User: The target is a DUF2249 domain-containing protein from Pseudoxanthomonas, possibly just one domain of it. What is its binding site like?

Target: MAHLLDLRHLPPPEPMQRILDALEVLPVRAVLVALTPFRPVPLLPMLEAQGWAWRLRDLPEGGCRIAIWRRPRSRAGSIAAPAAGAATARA

Starting minibinder: YEELAERFREKQGSIIEEYREKATSPRGQRAVLLLEFIPYYVEQFVKELKAAGPELSEEEKERRVREFEEHADRETARIEEALR

Predicted starting complex, target first:
């Protein structure tokens, strides 16, 4: 299940606030997809530290698309599921 | 344009450093992260204006800088207030 947030028209720090709020309530198997005015580079170290997986793609009209999901804990048998494929926009 | 970005980096750097030491709760740590985003976005905004080059008049660039600066200052103050 993907949750799309279009945040490209929001001024800072609103895009990051909205992403952080959504992550607090994001279901375990869901993917958050956000469209931001710029790459959310300062967010990335926090995502990695808290166990979030993410994938970025620059948008041709400007801004960035980031997909974020909970990193599966299992590393024993397989690479964590590449849910980034499910992050293809479904606006 | 570089002056705006530099001023925000310096102003935010001292504020962020002070609050980072005090931020022990998840809410406080979130506020510090949001404060870090403001100077980052100012830098990206300046880069975008430079890339626009002659397509925007200097007056229009100046207007966009003023509006962006005013907003960034308001959000910084709002975040500081929320930190207490």
């Amino acid at each position: 299940m993907a949750h799309l947030l279009d945040l490209r028209h929001l001024p800072p720090p609103e895009p990051m606030q909205r992403i952080l709020d959504a992550l607090e309530v994001l279901p375990v198997r869901a993917v958050l997809v956000a469209l931001t005015p710029f790459r959310p580079v300062p967010l990335l170290p926090m995502l990695e530290a808290q166990g979030w997986a993410w994938r970025l793609r620059d948008l041709p009209e400007g801004g960035c698309r980031i997909a974020i999901w909970r990193r599966p804990r299992s590393r024993a048998g397989s690479i964590a599921a590449p849910a980034a494929g499910a992050a293809t926009a479904r606006a | 344009y570089e002056e705006l970005a530099e001023r925000f980096r310096e102003k935010q750097g001292s504020i962020i450093e002070e609050y980072r030491e005090k931020a022990t709760s998840p809410r406080g740590q979130r506020a510090v992260l949001l404060l870090e985003f403001i100077p980052y976005y100012v830098e990206q905004f300046v880069k975008e204006l430079k890339a626009a080059g002659p397509e925007l008049s200097e007056e229009e660039k100046e207007r966009r800088v003023r509006e962006f600066e005013e907003h960034a200052d308001r959000e910084t103050a709002r975040i500081e207030e929320a930190l207490r």

Reply: The target offers proline-rich loops (P11, P12, P13, F38, R39) beside hydrophobic helical residues (M16, L20, V41, P42, L43, M46), with polar Q17 and acidic D21 and E24 nearby. All structures and binding effects here are computed, and only experiments could confirm them.

User: The starting binder has no reliable pose, so the contacts of its F37, in helix 2, are unknown. Does F37→D cost any binding?

Reply: No, predicted binding improves, making this variant the incumbent, the design to beat. D37 rests against target M16. Perhaps the smaller side chain lets the helix settle.

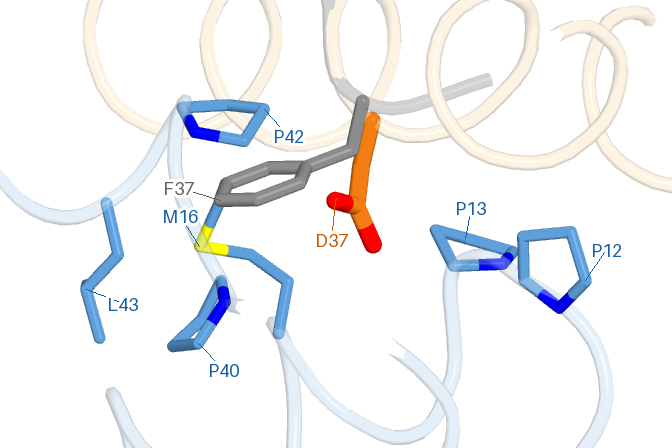
F37→D near target M16 and P42, with the old side chain gray, the new orange and target residues blue. Dashes in these pictures mark polar contacts in a single prediction; the discussion ignores those that don't recur across predictions.

User: Binder Y41 touches target P12, P15, P37 and F38, while helix 3's E75 touches target P13. Explain what Y41→F/E75→D does.

Reply: It greatly impairs predicted binding, leaving no reliable pose. Either the lost hydroxyl or the shortened acid could be responsible.

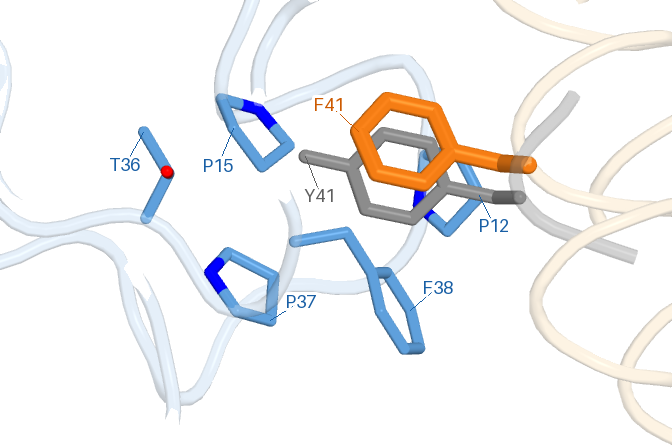
Y41→F near target P12, P15 and F38.

User: Is Y41→S/A77→R expected to enhance or reduce affinity? It replaces that same tyrosine and a helix 3 alanine without lasting target contact.

Reply: It is expected to enhance affinity, and both mutations stay. S41 still touches target P12 and F38, while R77 makes no lasting contact. A smaller residue may fit better between those rings, though neither mutation is tested alone.

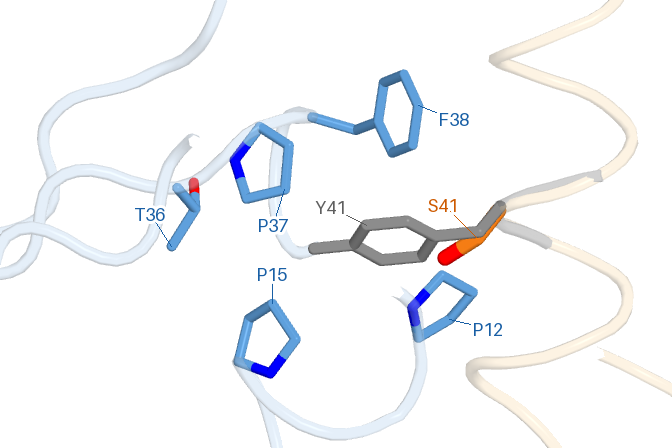
Y41→S near target P12 and F38.

User: Binder Y40 hydrogen-bonds to target R39's backbone and lies against R39, V41 and P42. Binder Q44 touches target F38, which binder F45 grazes. Is Y40→E/Q44→W/F45→W likely to strengthen binding?

Reply: No, it is predicted to weaken it greatly, with no dependable pose. Losing tyrosine's ring and hydrogen bond could explain this, as could crowding by two tryptophans.

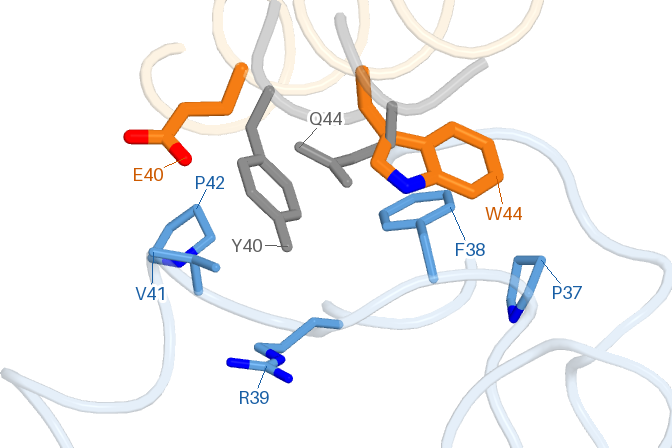
Y40→E/Q44→W near target F38, R39 and P42.

User: In helix 2, L33 contacts target L20 and M46, and L34 contacts target P13, M16 and Q17. Is L33→K/L34→P an improvement or a regression?

Reply: A large predicted regression, without a credible pose. Lysine probably suits this greasy patch poorly, and proline may distort the helix.

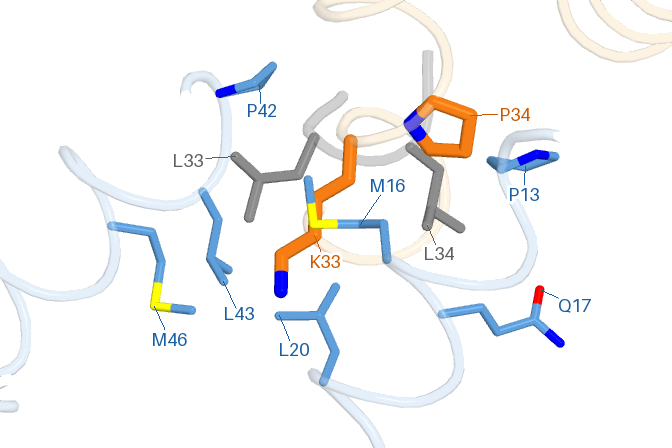
L33→K/L34→P laid onto the incumbent's pose near target M16, L20 and M46.

User: Helix 2's R27 has no lasting target contact. To decide what to keep, should we expect R27→K to bind worse?

Reply: No, predicted binding is about the same, so the incumbent stays. Lysine preserves the charge and likewise makes no lasting contact.

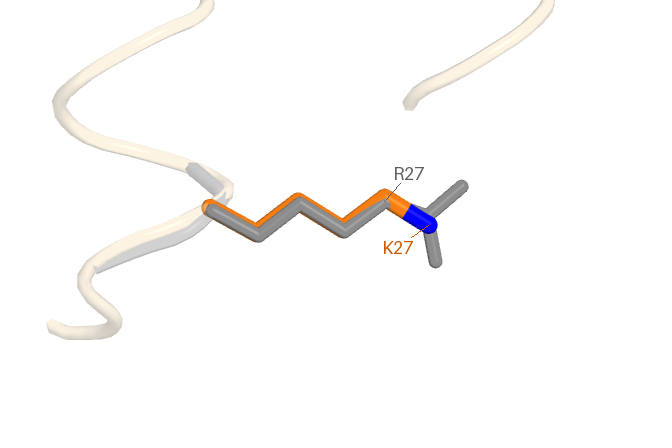
R27→K, with no target residue close enough to draw.

User: Binder L33 meets target L20 and M46, binder I38 meets target P13, and binder S41 meets target P12 and F38. Does L33→Y/I38→V/S41→Y cost anything?

Reply: Yes, much predicted binding is lost, along with any reliable pose. Tyrosine at 41 allows a pose in an earlier incumbent, so added bulk at 33 or reduced reach at 38 may contribute.

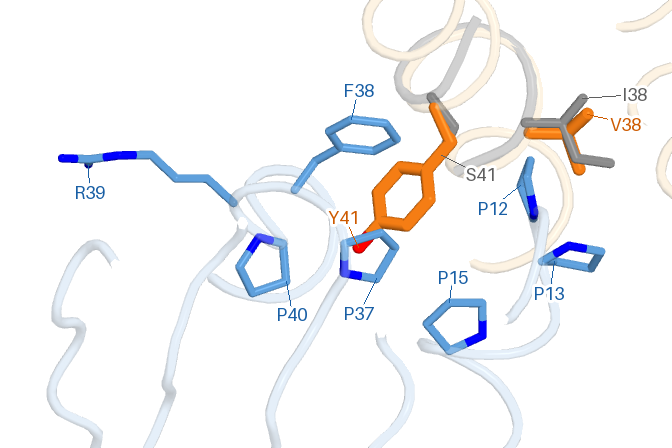
I38→V/S41→Y near target P12, P13 and F38.

User: Binder D37 and Q44 touch target M16 and F38, respectively. Explain what D37→N/Q44→E does.

Reply: It impairs modelled binding. N37 touches target P13 and M16, and E44 retains target F38, but binder L33 loses target L20. The helix may shift, loosening its hydrophobic packing.

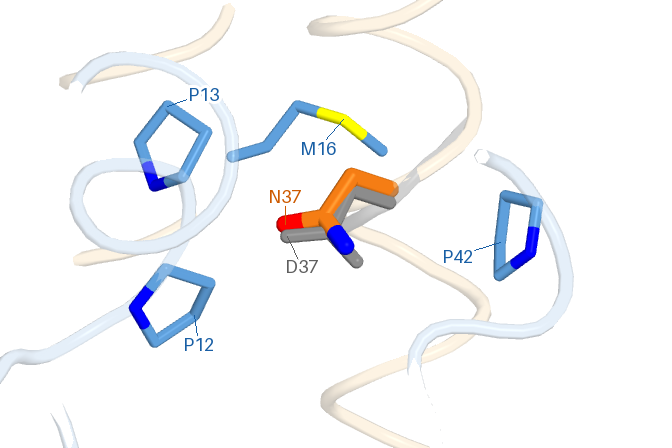
D37→N near target P13 and M16.

User: Binder S41 and Q44 share target F38, with S41 also touching target P12. Helix 3's A72 has no lasting contact. Should S41→T/Q44→E/A72→G enhance or reduce affinity?

Reply: It is expected to reduce it sharply, and no trustworthy pose emerges. Branched threonine might fit poorly, glycine might destabilize helix 3, or the added charge might hurt.

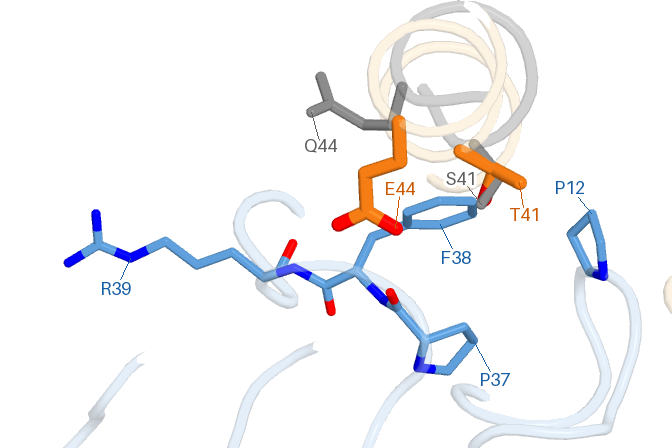
S41→T/Q44→E laid onto the incumbent's pose near target P12 and F38.

User: Helix 2's R30 lies against target L20 and salt-bridges to target D21, while binder Y40 holds target R39, V41 and P42. Is R30→V/Y40→L likely to strengthen binding?

Reply: No, predicted binding is far weaker, with no convincing pose. The replacements can form neither the salt bridge nor tyrosine's hydrogen bond, and either loss could matter.

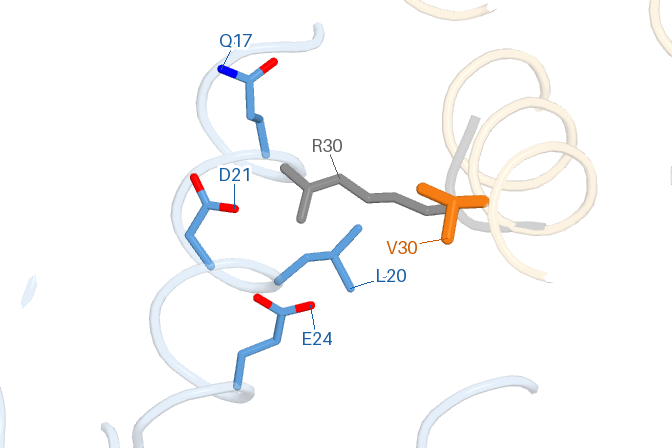
R30→V laid onto the incumbent's pose near target L20, D21 and E24.

User: The binder's terminal Y1 has no lasting contact. Helix 3's H71 touches target P11 and hydrogen-bonds to target P12's backbone. Is Y1→S/H71→N an improvement or a regression?

Reply: A large predicted improvement, and the new incumbent. S1 makes no lasting contact and N71 only brushes target P11 and P12, so these contacts do not explain the gain.

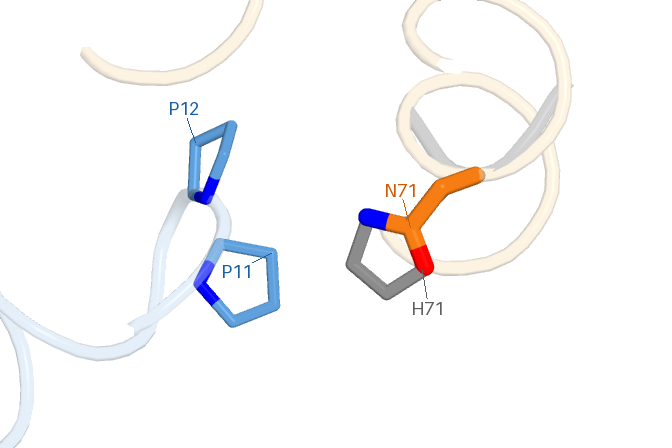
H71→N near target P11 and P12.

User: Binder R30 now salt-bridges to target D21 and E24, touches L20 and hydrogen-bonds to Q17's backbone. Binder L34 covers target P13, M16 and Q17. Should R30→E/L34→K bind worse than the incumbent?

Reply: Yes, it is predicted to be far worse. E30 still touches target L20 but sits near the negative E24. K34 keeps target P13 and hydrogen-bonds to Q17, yet loses M16. Charge repulsion and lost hydrophobic contact are both plausible causes.

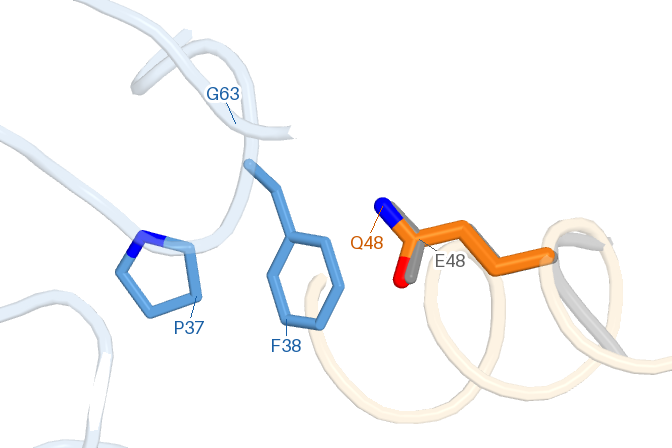
E48→Q near target P37 and F38.

User: Just before that charge reversal comes E3→R/E48→Q, made from the same incumbent. The binder's loop residue E3 has no lasting contact, and helix 2's E48 touches target F38. Does this variant cost anything?

Reply: No cost; predicted binding holds, and neither mutation is kept. R3 makes no lasting contact, Q48 retains target F38, and binder F68 now reaches it too. Glutamine resembles glutamate in shape, so it probably packs similarly, unlike the disruptive replacements in R30→E/L34→K.

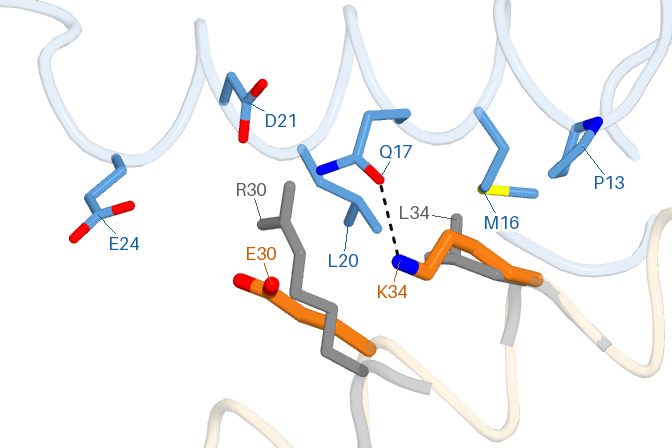
R30→E/L34→K near target M16, Q17, D21 and E24.

User: Binder D37 still contacts target M16, and binder Q44 target F38. Explain what D37→E/Q44→D does.

Reply: It severely impairs predicted binding, and the pose becomes uncertain. Glutamate may be too long at 37, or aspartate too short and charged for the target's aromatic ring.

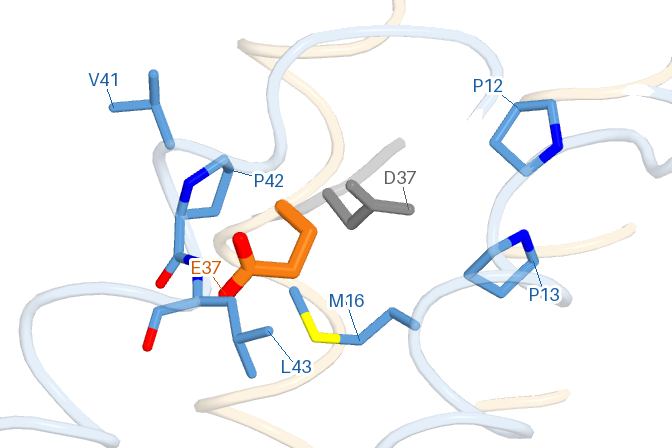
D37→E laid onto the incumbent's pose near target M16 and P42.

User: Helix 1's E6 has no lasting contact, while helix 3's F68 and E75 touch target P12 and P13, respectively. Is E6→R/F68→M/E75→A expected to enhance or reduce affinity?

Reply: It is expected to do neither, so the incumbent stays. M68 and A75 touch the same prolines, suggesting that these contacts need neither an aromatic ring nor a charge.

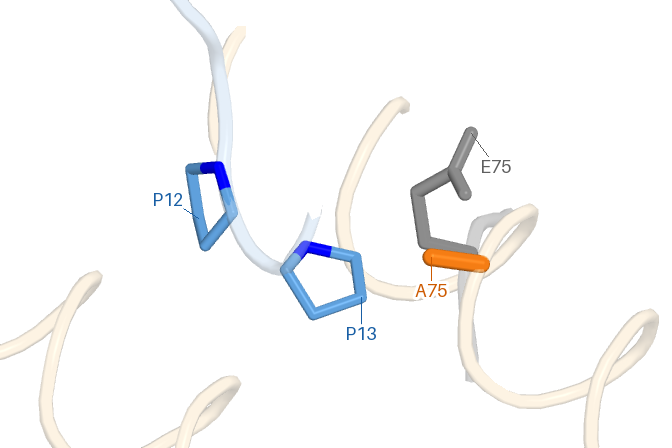
E75→A near target P12 and P13.

User: Helix 1's R9 and helix 2's P39 lack lasting target contacts, and binder E48 touches target F38. Is R9→L/P39→A/E48→Q likely to strengthen binding?

Reply: Yes, predicted binding strengthens, and all three are kept. Q48 retains target F38, while L9 and A39 make no lasting contact. Removing proline may steady helix 2, since the earlier variant containing E48→Q is neutral, but no variant isolates that effect.

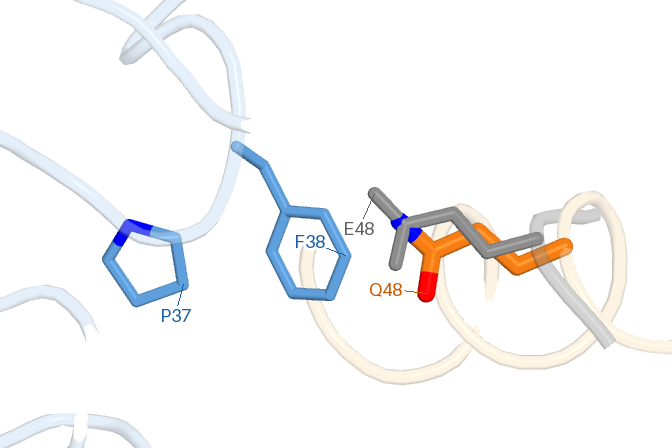
E48→Q beside target P37 and F38.

User: Which design is best overall?

Reply: This incumbent, carrying Y1→S/R9→L/F37→D/P39→A/Y41→S/E48→Q/H71→N/A77→R. It has a confidently modelled interface and is predicted to bind far better than the start.

Final sequence: SEELAERFLEKQGSIIEEYREKATSPRGQRAVLLLEDIAYSVEQFVKQLKAAGPELSEEEKERRVREFEENADRETRRIEEALR

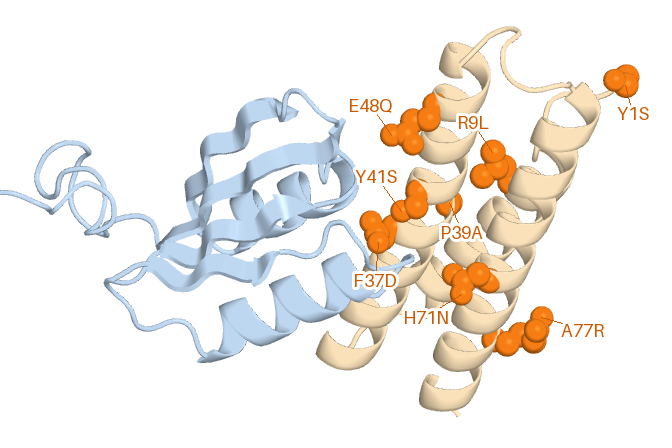
The final complex, with the target pale blue, the binder pale orange and mutated side chains as orange spheres.

User: What does this target want from a binder?

Reply: The predictions favor an interface carried by binder helix 2, though most evidence comes from combined mutations. Arginine at 30 pairs with target D21 and E24. Leucines at 33 and 34 and isoleucine at 38 cover the target's hydrophobic patch around P13, M16 and L20. Tyrosine at 40 reaches target R39's backbone.

They also favor compact aspartate at 37 and serine at 41, with neutral glutamines at 44 and 48 against target F38. Binder helix 3 adds asparagine at 71, which hydrogen-bonds to target P12's backbone in the final model, and more tolerant packing at 68 and 75.

In the binder, they argue against acids at 30, 40 or 44, lysine replacing either leucine, larger side chains at 37 or 41, and proline within helix 2.